# Mutating a nanobody against a Bacteroides RelE/StbE toxin

The target was a Bacteroides toxin of the RelE/StbE family, whose members belong to toxin–antitoxin pairs also called addiction modules.

Target sequence: MAKQVIWSLVAKKQLKEAFQILKLKNGNNEVGEVLYVQLQNILHRISMNPFIGQTTEVENIRYIIPHPGYTLFYRHSLKKIEVVVLWDNRLKMGELKVIPKKE

Starting nanobody: QVQLVESGGGLVQAGGSLRLSCAASGSNLLIIQMGWYRQAPGKQRELVAAINIPGITNYADSVKGRFTISRGNAKNTVYLQMNSLSVEDTAVYYCAAIVLNVPDDSEDRKPALYWGQGTQVTVSS

Predicted complex (target, then binder):
């Protein structure tokens, strides 16, 4: 039985940003639409077998690359798959919109 | 808490080599990307090299072909091999990491950039 797939608020924002970036780079929605279909297909497969992704240093978090420029990080549990981060593999560290480190 | 600990800095003659290492510590932290920045006297801090979980690397143009970033067997460790050093490479080198704390669903789940305290690299002519 397929597990429920949910997206974190952060991951939803990252998906919107990915579509905007891809539209600007390509002048149309074609690459973003391909990414969307690839995400739907891979999340369906993950929902059926959560272990198809590569492991990380965090138990129950795995990753997979649905599109050459993006890494999908997901958490799995008995009933759910949570997309925690959709990461743009080409981002330089200084170009990220991240929460400022607090000292 | 995320802590980044650098080592491997020092004094080296021009044309020489150094290897920097950095280990990140903390529990339940997803380390999305690690890398190195440097800051020379009177200059702004600049990216040197970065590597993400899949192993995709990014280098500043000024170090391409001379510096190599790699991850250790432990995914929380990164190395910077610096070859063919010149006086222009003299700087404080900072380990940096993009980290997500993933054990709960709080709004603090946004990836954040963390810095080490830095290690001095000095290249003499």
């Amino acid at each position: 039985m397929a597990k429920q797939v949910i997206w974190s608020l952060v991951a939803k924002k990252q998906l919107k940003e990915a579509f905007q970036i891809l539209k600007l780079k390509n002048g149309n929605n074609e690459v973003g639409e391909v990414l969307y279909v690839q995400l739907q297909n891979i999340l369906h497969r993950i929902s059926m077998n959560p272990f198809i992704g590569q492991t990380t240093e965090v138990e129950n978090i795995r990753y997979i690359i649905p599109h050459p420029g993006y890494t999908l990080f997901y958490r799995h549990s008995l009933k759910k798959i949570e997309v925690v981060v959709l990461w743009d593999n080409r981002l330089k560290m200084g170009e990220l919109k991240v929460i400022p480190k607090k000292e | 808490q995320v802590q980044l600990v650098e080592s491997g800095g020092g004094l080296v003659q021009a044309g020489g080599s150094l290897r920097l290492s950095c280990a990140a510590s903390g529990s339940n932290l997803l380390i999305i990307q690690m890398g190195w920045y440097r800051q020379a006297p009177g200059k702004q801090r600049e990216l040197v090299a970065a590597i993400n979980i899949p192993g995709i690397t990014n280098y500043a143009d000024s170090v391409k072909g001379r510096f190599t970033i790699s991850r250790g067997n432990a995914k929380n460790t990164v190395y910077l091999q610096m070859n063919s050093l010149s006086v222009e490479d003299t700087a404080v080198y900072y380990c940096a990491a993009i980290v997500l704390n993933v054990p709960d669903d709080s709004e603090d789940r946004k990836p954040a950039l963390y810095w080490g305290q830095g290690t001095q690299v000095t290249v003499s002519s």

The site spanned target strands carrying Phe73, Val85 and Trp87, neighbouring loops, and helical residues Val10 and Met93. Numbering is sequential along each chain, rather than following an antibody scheme.

All structures, and all judgments of whether binding rose, fell or held, were computed rather than measured. Each candidate was built from and compared with the parent, the best design so far.

## Lys110Ile and Tyr114Ile

Lys110Ile and Tyr114Ile, both in CDR3, left predicted binding about the same and were not kept. Lys110 had rested against target Val10, which isoleucine only grazed. Neither residue at position 114 made lasting contact.

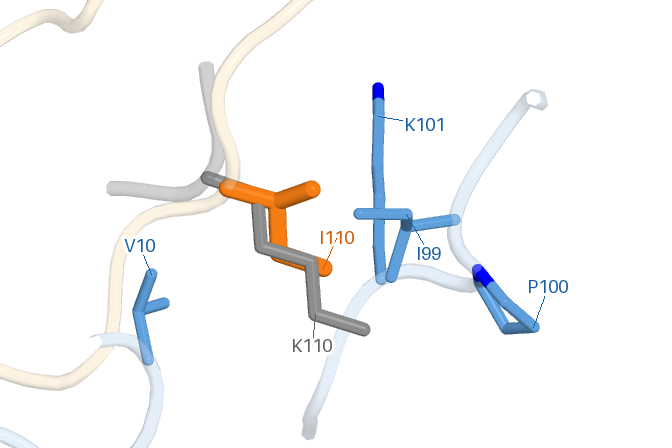
Lys110Ile with target Val10, Ile99, Pro100 and Lys101, showing the old side chain in gray, the new in orange and target residues in blue. Here and below, any dashes link polar atoms that lie close in one sampled model; the text follows the consensus of the predictions, so the two can differ.

## Ile98Tyr

Ile98Tyr in CDR3 had a neutral predicted effect and was set aside. Isoleucine had touched target Trp87, Met93 and Leu96; the larger tyrosine reached only the first two. The pose shifted, bringing binder Gln33 against Trp87 but costing framework contacts.

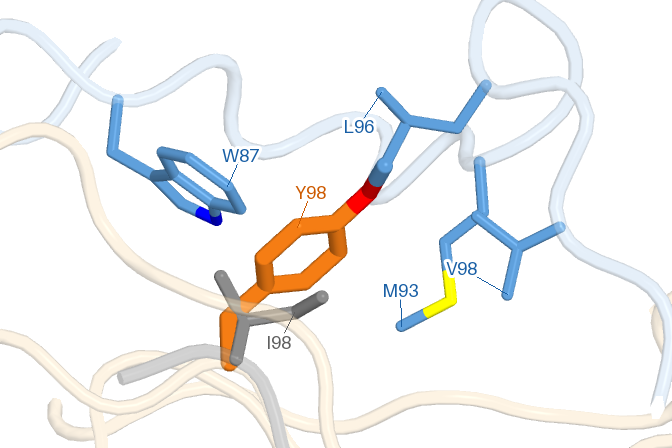
Ile98Tyr with target Trp87, Met93, Leu96 and Val98.

## Asn28Gly

With Asn28Gly in CDR1, the modelled interaction was essentially unchanged, and the parent stayed. Both residues merely brushed target Val58, suggesting that the side chain contributed little.

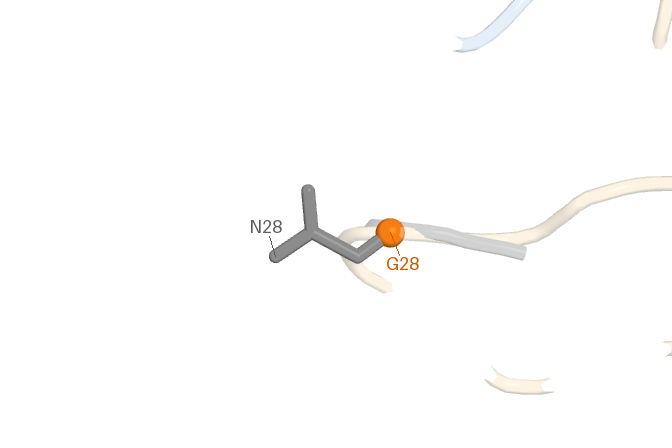
Asn28Gly, with no target residue near enough to draw.

## Ile31Phe, Ile53Val and Arg109Tyr

Ile31Phe, Ile53Val and Arg109Tyr together made a better predicted binder, which became the parent. In CDR3, Arg109 had only skimmed target Val10. Tyrosine lay against target Ser8, Glu82 and Val84 and hydrogen-bonded to Arg75 and Glu82, a mixed surface suited to a ring with a polar tip. The backbones of binder Pro103 and Asp104 also bonded to Arg75.

In CDR1, position 31 gained a backbone hydrogen bond to target Glu57, while Val53 in CDR2 preserved packing with target Tyr63 and Phe73. No mutation could be credited alone.

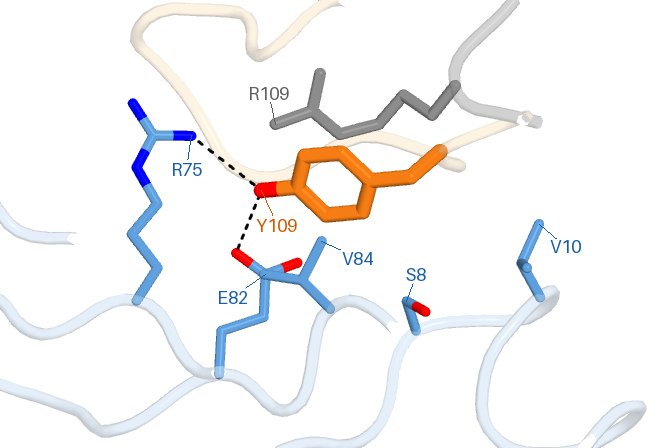
Arg109Tyr with target Ser8, Val10, Arg75, Glu82 and Val84.

## Leu100Phe

Predicted binding was weaker with Leu100Phe in CDR3, so leucine stayed. Both side chains sat against target Val85, and the contacts did not explain the decline.

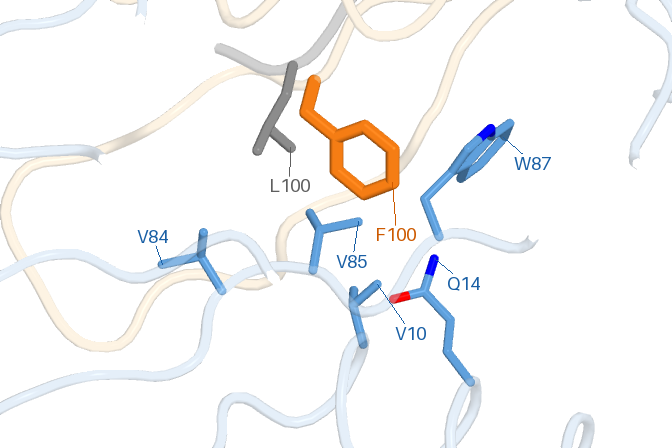
Leu100Phe with target Val10, Gln14, Val84, Val85 and Trp87.

## Leu29Phe

Leu29Phe in CDR1 made no clear difference to predicted binding and was dropped. Like leucine, the ring had only glancing contact with target Glu57 and Val58.

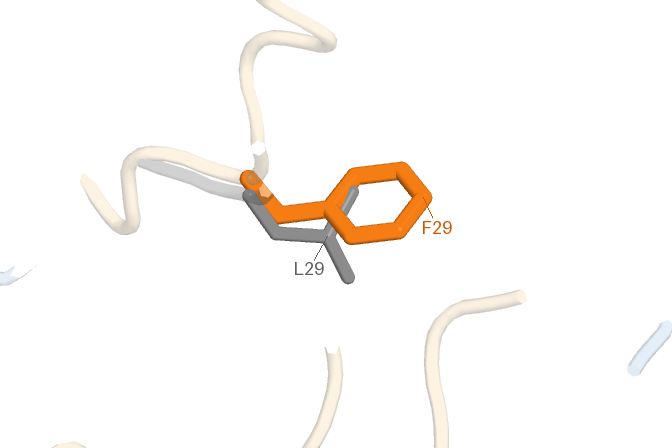
Leu29Phe, with no target residue within drawing range.

## Ala97Tyr and Ser106His

The CDR3 pair Ala97Tyr and Ser106His gave a comparable predicted binder, leaving the parent in place. Position 97 remained at the fringe of target Met93. Ser106 had hydrogen-bonded to target Glu82; histidine bonded to target Arg75 instead and leaned against both, possibly an even trade.

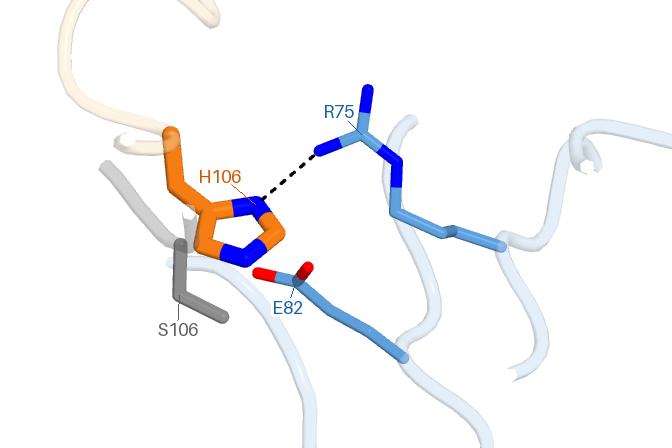
Ser106His with target Arg75 and Glu82, the old binder overlaid on the new pose.

## Ile56Leu, Ile98Phe and Leu113Tyr

The modelled interaction got weaker with Ile56Leu, Ile98Phe and Leu113Tyr, and none was kept. Position 56 in CDR2 still touched target Asn89. In CDR3, Phe98 kept target Trp87 but lost Met93 and Leu96, while position 113 exchanged Met93 for Trp87. Poorer coverage of that hydrophobic patch may have been the cost.

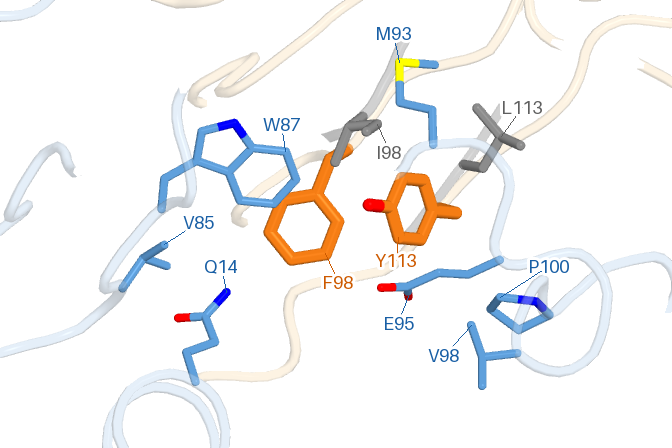
Leu113Tyr and Ile98Phe with target residues including Val85, Trp87 and Met93.

## Ser106Lys

Ser106Lys in CDR3 left predicted binding level and was not adopted. Lysine made no stable contact in place of serine's hydrogen bond to target Glu82, and nearby backbone bonds to target Arg75 disappeared. Why these losses were tolerated was unclear.

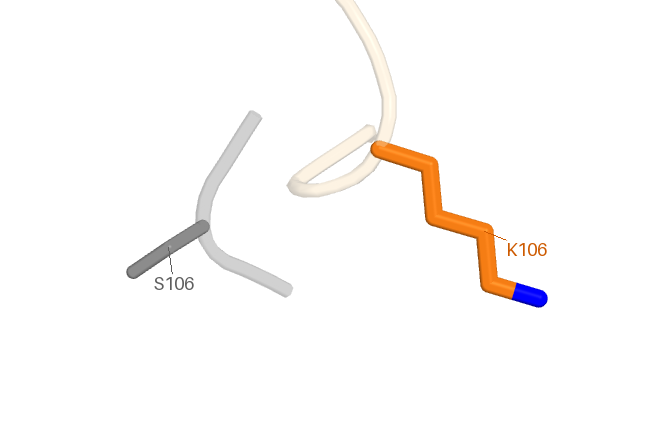
Ser106Lys, the old binder overlaid on the new pose, with no target residue close enough to show.

## Asn52Ser, Pro103Ala and Tyr109Thr

The predicted effect of Asn52Ser, Pro103Ala and Tyr109Thr was neutral, so the parent remained. In CDR3, Thr109 gave up tyrosine's network around target Glu82, and Ala103 lost the backbone bond to target Arg75. Gains elsewhere may have compensated: Ser52 in CDR2 hydrogen-bonded to target Asn89, which asparagine had only grazed, and binder Val102 bonded to Arg75 through its backbone.

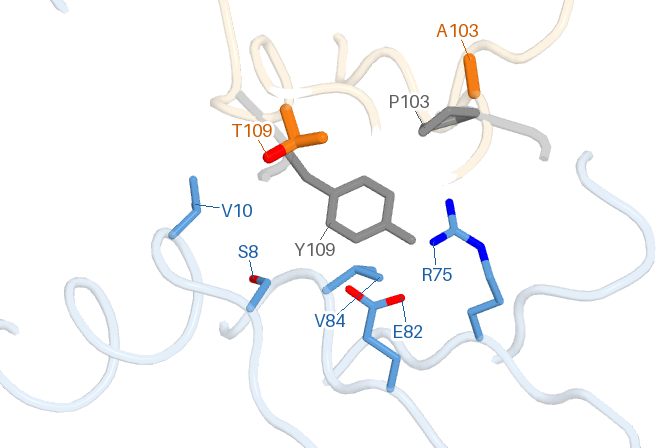
Tyr109Thr and Pro103Ala with target Ser8, Val10, Arg75, Glu82 and Val84.

## Gln33Ile

Gln33Ile in CDR1 strengthened the modelled interaction and was carried forward. Glutamine had hydrogen-bonded to the backbone of target Leu91 and rested against Met93. Isoleucine kept only the Met93 contact, suggesting that a nonpolar neighbour for methionine was worth more than the bond. Elsewhere, binder Asp104 swapped its backbone bond to target Arg75 for a salt bridge, and binder Val102 and Tyr114 gained contacts.

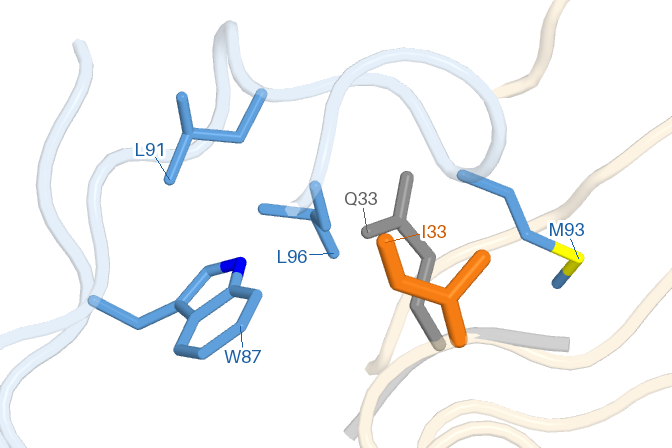
Gln33Ile with target Trp87, Leu91, Met93 and Leu96.

## Glu107Pro, Tyr109Arg and Ala112Ser

Glu107Pro, Tyr109Arg and Ala112Ser, all in CDR3, produced a poorer predicted binder that was discarded. Arg109 formed a salt bridge with target Glu82, but lost tyrosine's packing and put a positive charge beside target Arg75, whose bridge to binder Asp104 broke. Repulsion and lost packing plausibly contributed. Positions 107 and 112 had little contact before or after.

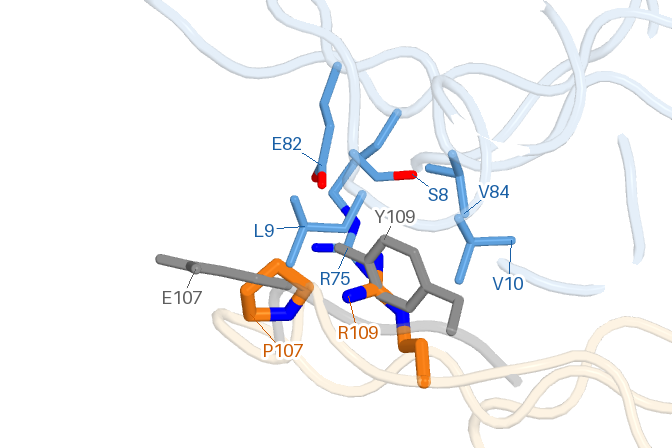
Tyr109Arg and Glu107Pro with target residues including Leu9, Arg75 and Glu82.

## Phe31Arg, Tyr109Arg and Ala112Ser

Combining Phe31Arg, Tyr109Arg and Ala112Ser had a negative predicted effect, and the parent stood. Arg31 kept the backbone bond to target Glu57 and added a salt bridge, but Arg109 again lost packing and approached target Arg75. That pointed to Tyr109Arg, although Ala112Ser accompanied it both times.

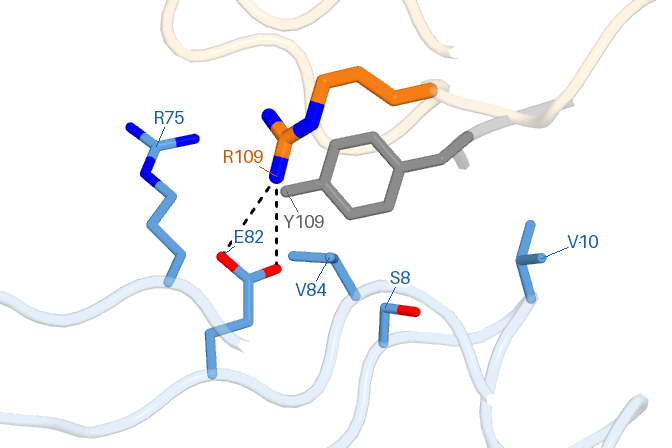
Tyr109Arg with target Ser8, Val10, Arg75, Glu82 and Val84.

## Ile33Met, Pro54His and Leu113Val

The candidate with Ile33Met, Pro54His and Leu113Val was expected to be a weaker binder and was dropped. Met33 still touched target Met93. In CDR2, His54 engaged target Tyr63, Ile65 and Thr71 more closely than proline had, but binder Ile56 left target Asn89. In CDR3, Val113 reached target Leu96 while losing Met93, Val98 and a backbone bond with Lys101. The losses may have outweighed the gains.

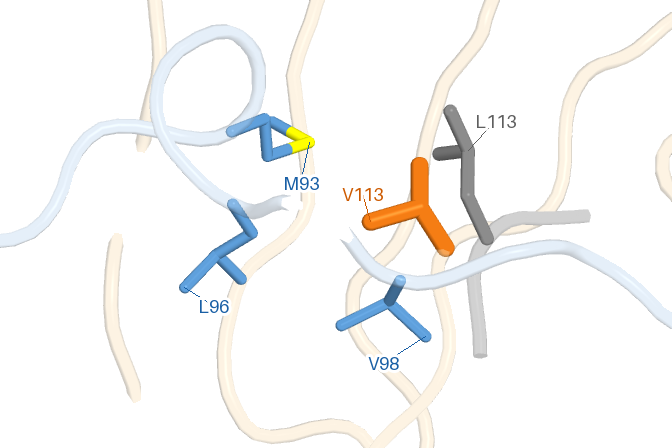
Leu113Val with target Met93, Leu96 and Val98.

## Leu29Phe and Leu100Phe

With Leu29Phe and Leu100Phe together, predicted binding was stronger, and this candidate became the parent. Leu100 had touched target Val85; phenylalanine now spanned Val10, Val85 and Trp87, a hydrophobic surface suited to a broad ring. Phe29 remained marginal to target Glu57 and Val58.

Separately, on an earlier parent, Leu29Phe had been neutral and Leu100Phe unfavorable. The pairing, or the intervening Gln33Ile, may have let Phe100 settle differently.

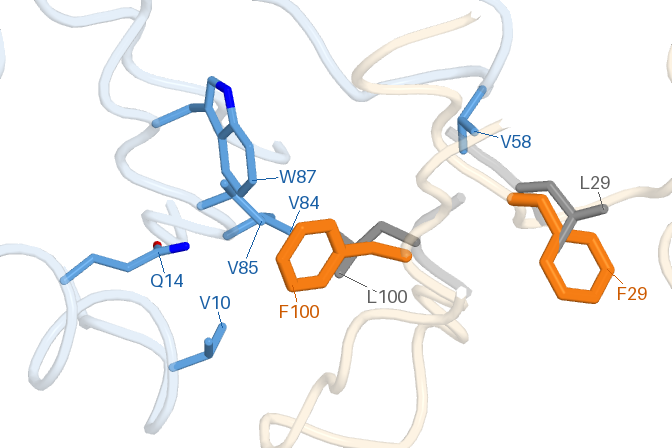
Leu100Phe and Leu29Phe with target residues including Val10, Val58, Val85 and Trp87.

## Asn28Trp and Val102Tyr

Asn28Trp and Val102Tyr weakened predicted binding and were not retained. Position 28 still only skimmed target Val58. In CDR3, Tyr102 kept target Ile61 but lost Val84 and the backbone bond to Arg75. Binder Pro103 and Glu107 also lost backbone bonds, suggesting that added bulk disturbed the loop.

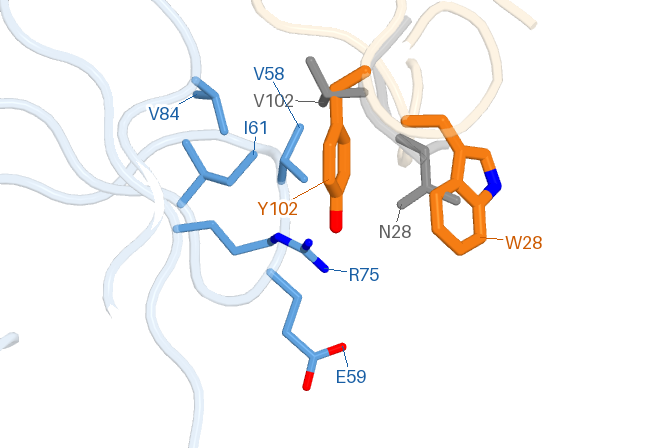
Val102Tyr and Asn28Trp with target Val58, Glu59, Ile61, Arg75 and Val84.

## The resulting nanobody

Best design overall: QVQLVESGGGLVQAGGSLRLSCAASGSNFLFIIMGWYRQAPGKQRELVAAINVPGITNYADSVKGRFTISRGNAKNTVYLQMNSLSVEDTAVYYCAAIVFNVPDDSEDYKPALYWGQGTQVTVSS

It carried Leu29Phe, Ile31Phe, Gln33Ile, Ile53Val, Leu100Phe and Arg109Tyr. It was a far better predicted binder than the start, with a confidently modelled interface.

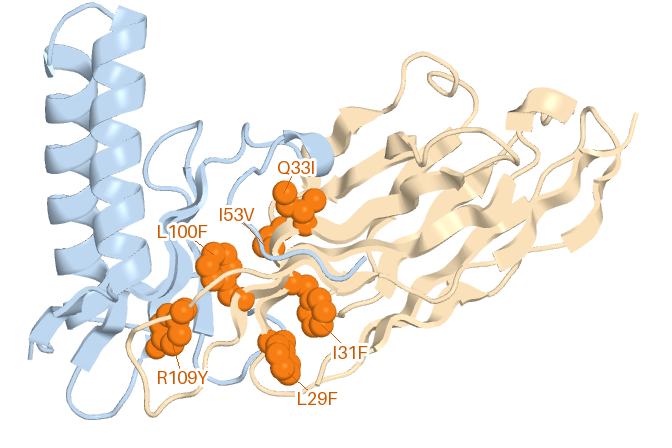
The whole final complex, with the target pale blue, the binder pale orange and side chains differing from the start as orange spheres.

## What this target wants from a binder

The predictions favored a broad hydrophobic interface. Binder Leu30, Ile32 and Val53 covered target Phe73, while binder Ile33, Tyr37 and Ile98 gathered around target Met93. Isoleucine over glutamine at 33 was the only improvement isolated to one mutation. Phenylalanine at 100 was favored only in the design that also held Phe29 and Ile33.

Around target Arg75 and Glu82, the favored designs used backbone hydrogen bonds from CDR3 and an uncharged, polar ring at 109, although threonine was tolerated there in one combination.

The predictions argued against arginine at 109, a bulky ring at 102 and replacing leucine at 113, with the caveat that each was tested alongside other mutations. Aromatic residues at 98 brought no predicted gain, so a branched aliphatic side chain remained the best-supported choice beside target Met93 and Leu96.